# Side-chain swaps in a minibinder against a MaoC-like domain-containing protein

The target is a MaoC-like domain-containing protein from the Terrabacteria group.

Target sequence: MGHRAGSEAGATGMDTGATAPETRGYDDMADQVYFEDISVGQELPPIKIAPDKQQLVKFAAGSGDFNPLHFDENFPLLKPMGLTENIVHGRFKYAQVGRVVFALAGYKGRVKKFGVSYRGMDMLNKQITAGGVVTAKRQEGGENLVDLDVWTEDPDGKKTTPGTAIVALPSRG

Starting binder sequence: GRFSVEIRVYPSLDSDDEEDVEKEYIFDYPLEDELKEFEDLDLTEAQAYNAVVIKSESKKLPLVDYYLEQGKRVDLMFEEN

Backbone model:
Amino acid sequence: MGHRAGSEAGATGMDTGATAPETRGYDDMADQVYFEDISVGQELPPIKIAPDKQQLVKFAAGSGDFNPLHFDENFPLLKPMGLTENIVHGRFKYAQVGRVVFALAGYKGRVKKFGVSYRGMDMLNKQITAGGVVTAKRQEGGENLVDLDVWTEDPDGKKTTPGTAIVALPSRG
Amino acid sequence: GRFSVEIRVYPSLDSDDEEDVEKEYIFDYPLEDELKEFEDLDLTEAQAYNAVVIKSESKKLPLVDYYLEQGKRVDLMFEEN
Repeated sequence: MGHRAGSEAGATGMDTGATAPETRGYDDMADQVYFEDISVGQELPPIKIAPDKQQLVKFAAGSGDFNPLHFDENFPLLKPMGLTENIVHGRFKYAQVGRVVFALAGYKGRVKKFGVSYRGMDMLNKQITAGGVVTAKRQEGGENLVDLDVWTEDPDGKKTTPGTAIVALPSRG
Repeated sequence: GRFSVEIRVYPSLDSDDEEDVEKEYIFDYPLEDELKEFEDLDLTEAQAYNAVVIKSESKKLPLVDYYLEQGKRVDLMFEEN
């Protein structure tokens, strides 16, 4: 029986140094988190991204959100809104928070609830950090539920897109 | 099963009183039918759920942007029922 590395994970999962098969060429597929493995107050792995204009134009094409606020520095509404730069799509930020939430859920988990408030604007080329923290663990209706606070932060640490989520996790037994 | 997407609009980005909601929109969808659109993709169950959430939000995008451009707080909530 291989000994598990006790680093950041601390979990029983398979940290024997084996790498995931290359056939999993999309988002990093971390080991499944089980209800017993997570603690209240635990911070979720963050996602950091500083979208540039090309990325926002690509997101516009993929999402259908062609509001020029996101890529036209001469758009007339920027100045009345007090903006000197283009702003990141709300949906782009929601998607980054979603990556954090769904990474926790994994193969066997399910996202029961996921919502955000758009409370601030994030500027083109500025870093956005999507993060989360476990606020509660509970059992309800035969499910093992984990409550989360989630967010995006701007470079000053302001939570421009705060939210909450509920994830159902499997039990090891 | 079903899921809902809820949008709530508040007077400003700084609004903190949940009673100050100005508008509320609730959309309700059959979850199984929406998940079927992704059956032919090599997705985990979690990835399929995320795709359903993102797709359902995109149908509401003009509504969300309409209020954000006015400097209002917009809340967006996915919930499996």

Every structure here is a prediction, and every statement about binding is inferred from those predictions rather than measured.

## Helix 2 and its partners on the target

The first variant, binder swaps A46G/E57M, is predicted to boost binding by a large margin and becomes the current lead. Both positions lie in the binder's helix 2. E57 rests against target Y94, while M57 keeps that contact and also reaches target F114. Methionine is flexible and uncharged, so it plausibly suits these aromatic rings better than a carboxylate, which is costly to bury. A46 has no steady target contact, and G46 only grazes target Y107 and G109. The pose also shifts, and binder Y49 now touches target V111 and hydrogen-bonds to its backbone. Removing the alanine methyl may allow a closer approach, but the gain cannot be divided between the swaps.

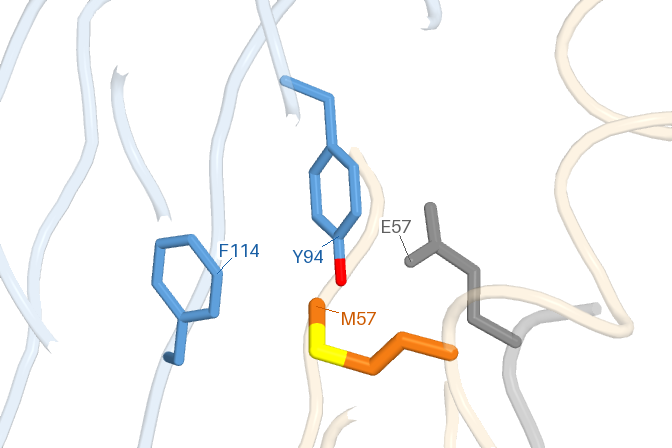
E57M beside target Y94 and F114, with the old binder laid onto the new pose, the old side chain in gray, the new one in orange and target residues in blue. Throughout, dashed lines are the polar contacts of just the one model drawn; the text follows the consensus of the predictions, so the two can differ.

With N50W/E69T, also in helix 2, the binder is far less likely to bind, by the model, and the current lead stands. In the lead, binder N50 lies against target F102 and hydrogen-bonds to the backbone of target G109 and V111. Binder E69 hydrogen-bonds to target N67, close to the like charge of target D65. The variant has no reliable placement, so its new contacts cannot be read. Tryptophan may be too large for the asparagine's site, and threonine may be too short to reach N67. Either could contribute.

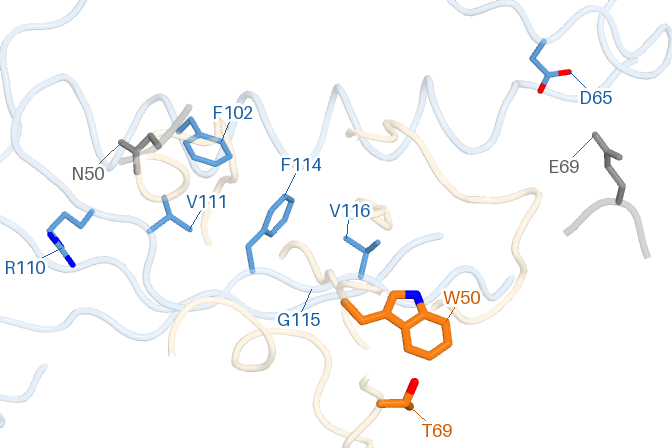
N50W/E69T laid onto the earlier design's pose, with target D65, F102, R110, V111 and F114 to V116.

Y49H scores above the current lead and replaces it, so A46G/E57M/Y49H is carried forward. Like the tyrosine, binder H49 sits against target R110 and hydrogen-bonds to the backbone of target V111, but it gives up the packing against V111. The smaller ring may make that hydrogen bond with less crowding, although the contacts alone do not explain the gain.

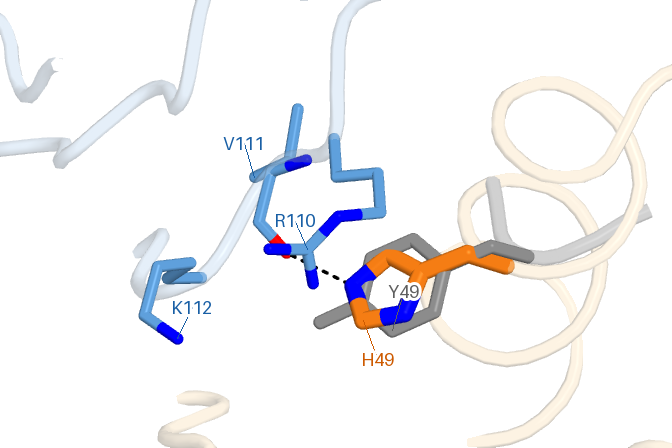
Y49H with target R110, V111 and K112.

## Where helix 2 and strand 3 meet the target

D65Y/L76Q is predicted to diminish binding sharply and is dropped. In the lead, binder D65 in helix 2 forms a salt bridge with target R91, despite lying near the target's own D65. Binder L76 in strand 3 leans on target Y94 and pairs with target V116 through the backbone. The model cannot place the variant with confidence. Tyrosine removes the charge facing R91 and adds bulk, while glutamine brings a polar amide to a site held by a hydrophobic side chain. Neither effect is isolated here.

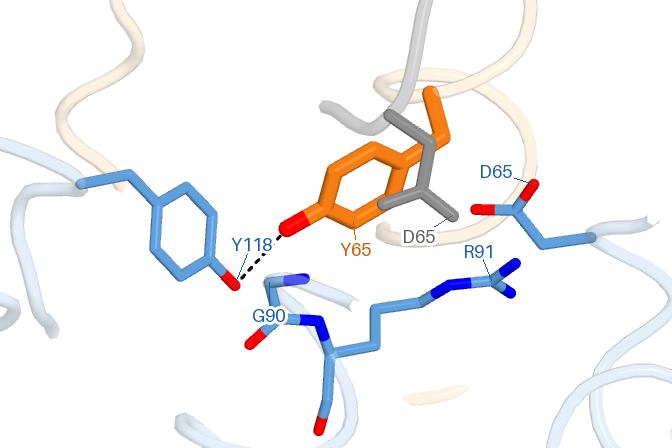
D65Y with target D65, G90, R91 and Y118.

Predicted affinity is about the same for L61F/L76A, and the lead is unchanged. In helix 2, binder F61 covers target R91 and Y94 as the leucine does. Binder A76 no longer reaches Y94 but keeps its backbone bond to target V116. Elsewhere, binder N50 gains contact with target V111, binder M57 loses target F114, and binder P62 and D65 lose their contact and salt bridge, respectively, with R91. The larger ring could be offsetting the smaller alanine, or both swaps could be harmless. In this setting, at least, neither the leucine at 76 nor the D65 salt bridge appears essential.

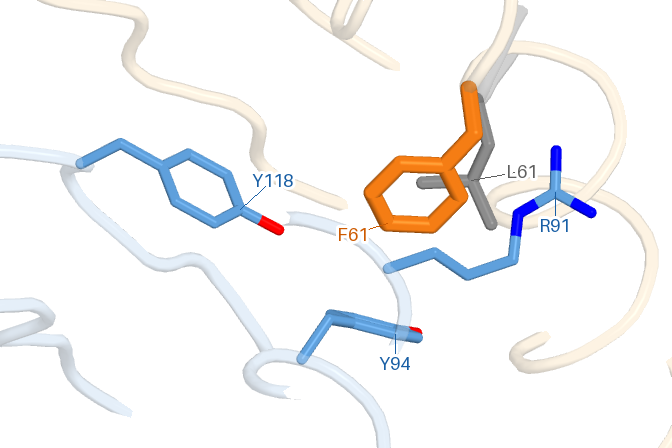
L61F with target R91, Y94 and Y118.

## The binder's loop at 13 and the contacts around target R91

L13Y/P62D scores level with the current lead and is not kept. Binder Y13, in a loop, lies along target R119, G120 and M121, just as L13 does. In helix 2, P62 rests on target R91, whereas D62 forms a salt bridge with it. Binder N50 again picks up target V111. The new charge pair brings no net gain in this combination, perhaps because water competes well for charged groups.

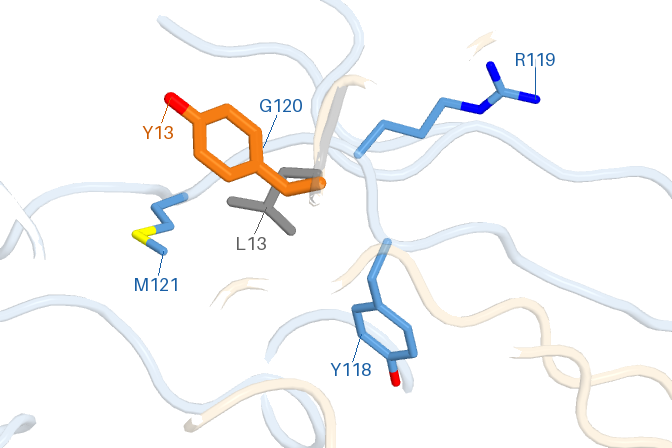
L13Y with target Y118, R119, G120 and M121.

## The target's 110 to 114 strand

E80L leaves predicted binding essentially unchanged, and the lead keeps its glutamate. Binder E80 in strand 3 forms salt bridges with target R110 and K112. Leucine loses these, but retains the backbone hydrogen bond to K112 and still lies against that residue. Charge pairing therefore seems dispensable here, at least when those other contacts survive.

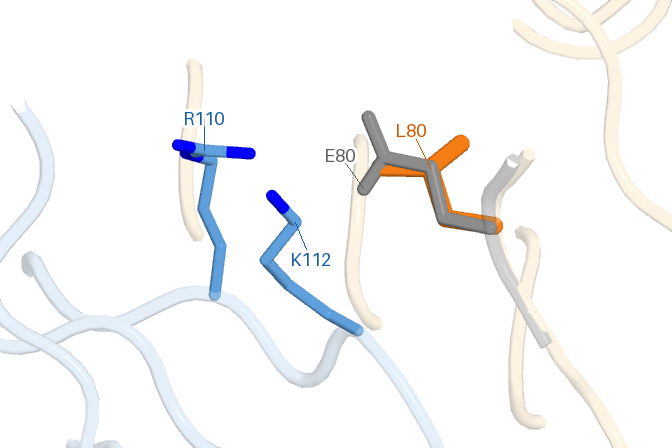
E80L with target R110 and K112.

For H49Y/S56T in helix 2, predicted affinity is lower, and the variant is set aside. Restoring binder Y49 brings back the packing against target V111, alongside the contact with target R110 and the hydrogen bond to the V111 backbone. Neither serine nor threonine at binder position 56 touches the target steadily. An effect of S56T cannot be excluded, but the result agrees with the earlier single swap that favors histidine at 49. Extra contact does not necessarily mean a better fit.

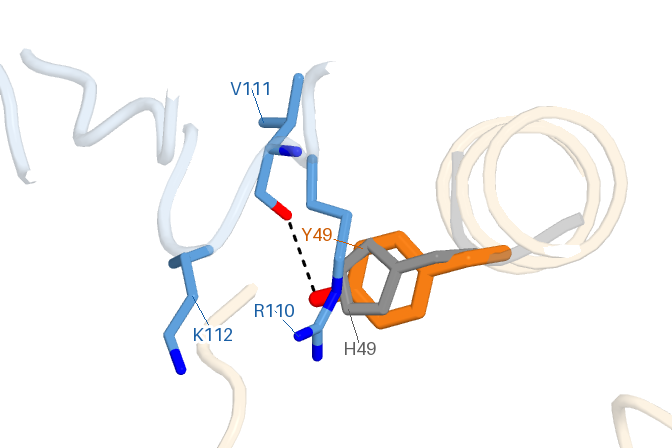
H49Y with target R110, V111 and K112.

By the model, F78Y is about as likely to bind as the current lead, which stays in place. Either ring at this strand 3 position of the binder lies against target K112, while the main chain pairs with target F114. Binder N50 gains contact with target V111, and binder E80 loses its salt bridge to K112. The added hydroxyl finds no evident partner on the target.

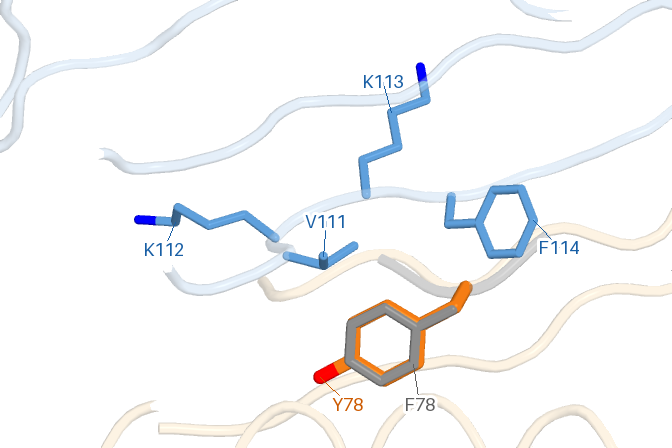
F78Y with target V111, K112, K113 and F114.

## Around target Y94 and N67

L76M makes no appreciable difference to predicted affinity and is not adopted. Binder M76 reproduces the leucine's contact with target Y94 and its backbone bond to target V116. With the alanine variant, this suggests that the site accepts nonpolar side chains of different sizes.

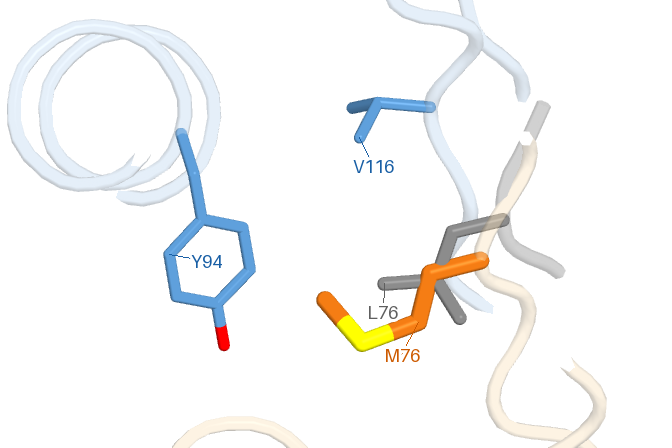
L76M with target Y94 and V116.

E69Q likewise scores alongside the current lead without displacing it. Binder Q69 keeps the hydrogen bond to target N67 and removes the like charge near target D65. Binder N50 gains target V111, while binder L76 loses target Y94. Relieving the apparent repulsion brings no net benefit, so that repulsion is probably mild.

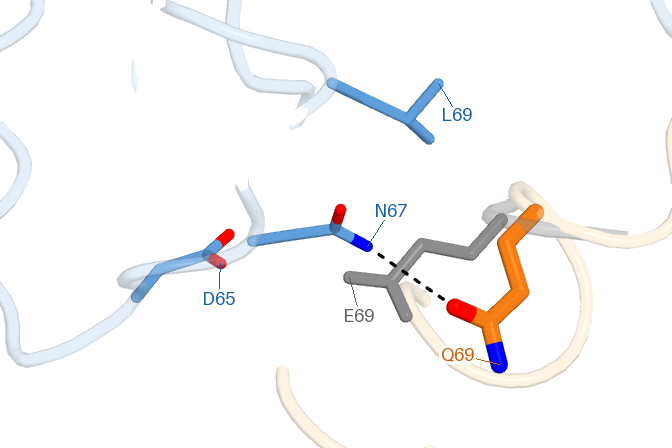
E69Q with target D65, N67 and L69.

The double swap D65W/E69W is much less likely to bind, by the model, and is discarded. It replaces the binder's acids that engage target R91 and N67, and no dependable pose emerges. Earlier variants tolerate losing the R91 salt bridge from binder position 65 or the charge at 69. The bulk of the indole rings, or the loss of the hydrogen bond to N67, is therefore a likelier cause than either of those alone, though the swaps are not separated.

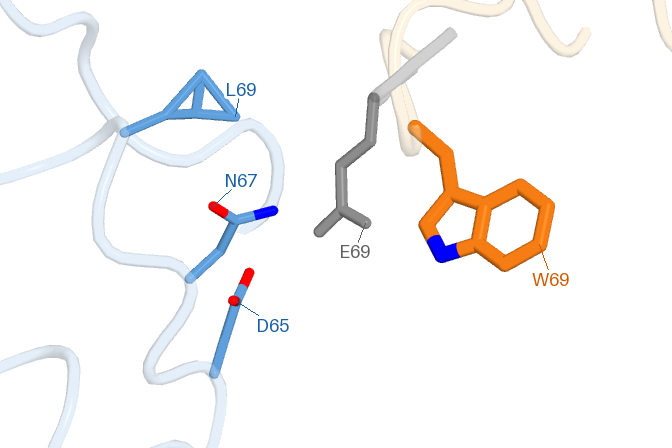
E69W laid onto the earlier design's pose, with target D65, N67 and L69.

## Along the target's 107 to 121 segment

F78W is predicted neither to boost nor to diminish binding, and the lead retains phenylalanine. Binder W78 keeps the contact with target K112 and the backbone bond to target F114. All the aromatic residues tried here behave alike, which suggests room for a larger ring but no reward for it.

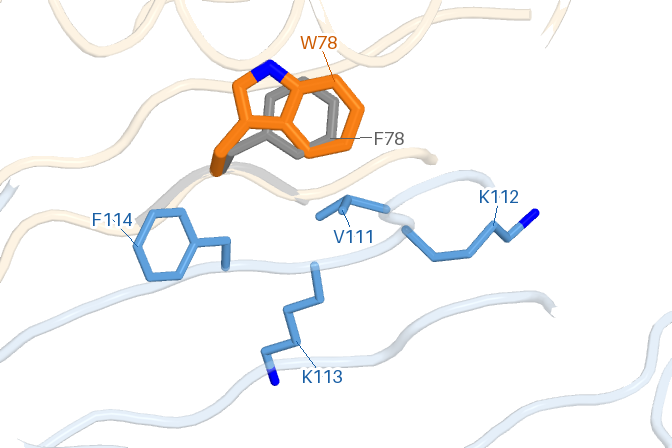
F78W with target V111, K112, K113 and F114.

With T44I, predicted affinity again holds steady, and the swap is not carried forward. Binder T44, in a loop, hydrogen-bonds to the backbone of target Y107. Isoleucine has no hydroxyl and instead nestles against Y107, apparently an even trade of a polar contact for a nonpolar one.

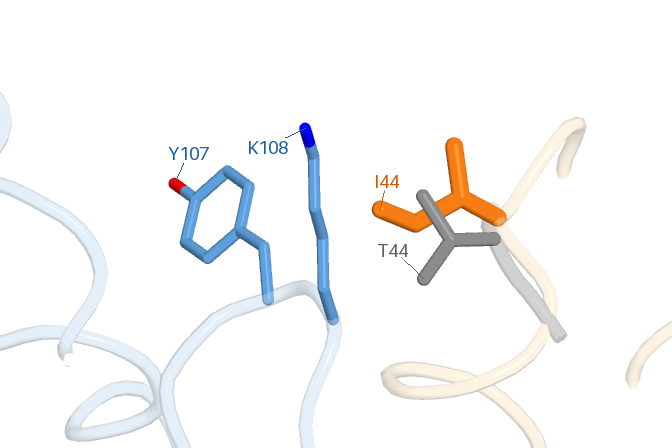
T44I with target Y107 and K108.

L13S/E80F scores far below the current lead and is rejected. Binder S13 still touches target R119 but no longer reaches G120 or M121. Binder F80 keeps the backbone bond to target K112, but loses the packing against it and the salt bridges to it and target R110. Other contacts rearrange too. Binder T44 trades its hydrogen bond to target Y107 for packing, binder Q47 loses Y107, and binder H49 loses its bond to the target V111 backbone. Binder E45 gains packing and a salt bridge with R110.

Since E80L tolerates the loss of charge, the missing salt bridges are unlikely to explain the drop alone. Reduced coverage at 13, a poorly fitting ring at 80, or both may be responsible.

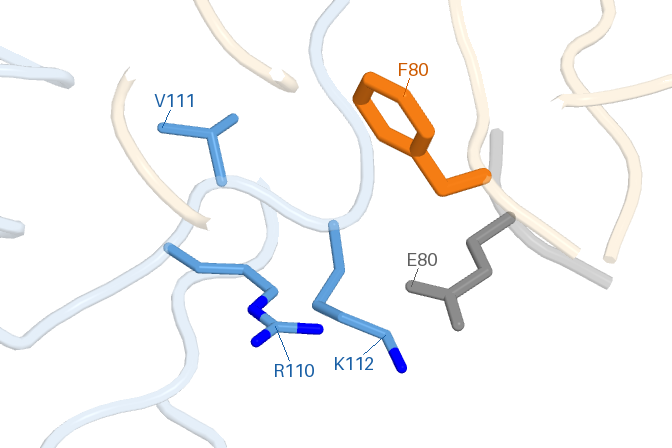
E80F with target R110, V111 and K112.

D75S/E79T, in the binder's strand 3, is on a par with the current lead in predicted binding and does not replace it. S75 still touches target S117 but lacks the aspartate's hydrogen bond to it. E79 lies against target K113, whereas T79 only brushes K112 and K113. Binder M77 gains target F114, binder L13 loses target G120, and binder R73 loses its hydrogen bond to S117. These acidic side chains seem to add little, consistent with a strand held mainly through its backbone.

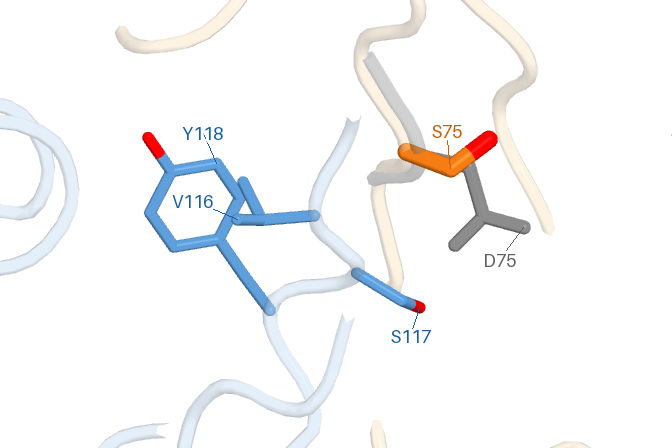
D75S with target V116, S117 and Y118.

## The resulting design and what the target favors

The best design overall is A46G/E57M/Y49H. It scores far above the starting binder, and its predicted interface is confident.

Final binder sequence: GRFSVEIRVYPSLDSDDEEDVEKEYIFDYPLEDELKEFEDLDLTEGQAHNAVVIKSMSKKLPLVDYYLEQGKRVDLMFEEN

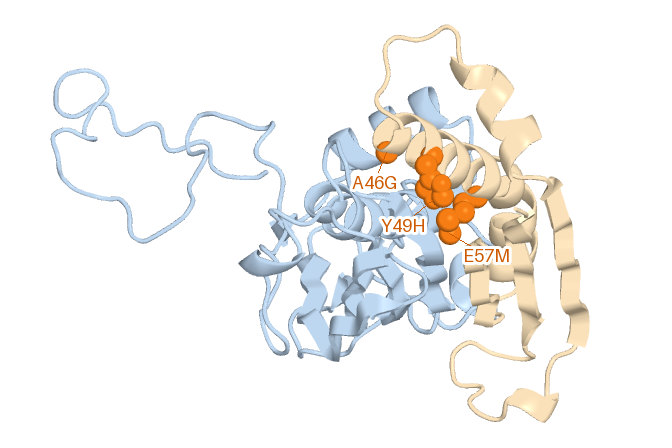
The whole final complex, with the target in pale blue, the binder in pale orange and the side chains that differ from the start as orange spheres.

The predictions favor a binder that pairs a strand with the target's and lays a helix alongside. Binder V74, L76, F78 and E80 make backbone hydrogen bonds with target Y118, V116, F114 and K112, respectively. Side chains along this strand have latitude: nonpolar residues work at 76, aromatics at 78, glutamate or leucine at 80, and small polar residues at 75 and 79. None of these alternatives improves predicted binding.

The predicted gains come from helix 2. The model favors glycine at 46 together with methionine at 57, the latter against target Y94 and F114. It prefers histidine to tyrosine at 49, beside target R110 and the V111 backbone. Binder V53, I54, L61, V64 and L68 supply nonpolar contact with target F102, V111, Y94 and Y118. The safest choices elsewhere are asparagine at 50 for the target's backbone, aspartate at 65 near target R91, and glutamate or glutamine at 69 for target N67. In the binder's loops, leucine or tyrosine at 13 covers target R119 to M121, and threonine or isoleucine at 44 serves for target Y107.

The predictions argue against N50W/E69T, D65Y/L76Q, D65W/E69W and L13S/E80F. Each puts a large aromatic residue in place of a polar one that contacts the target, which makes that a pattern to avoid, although every case includes a second swap that may share the blame.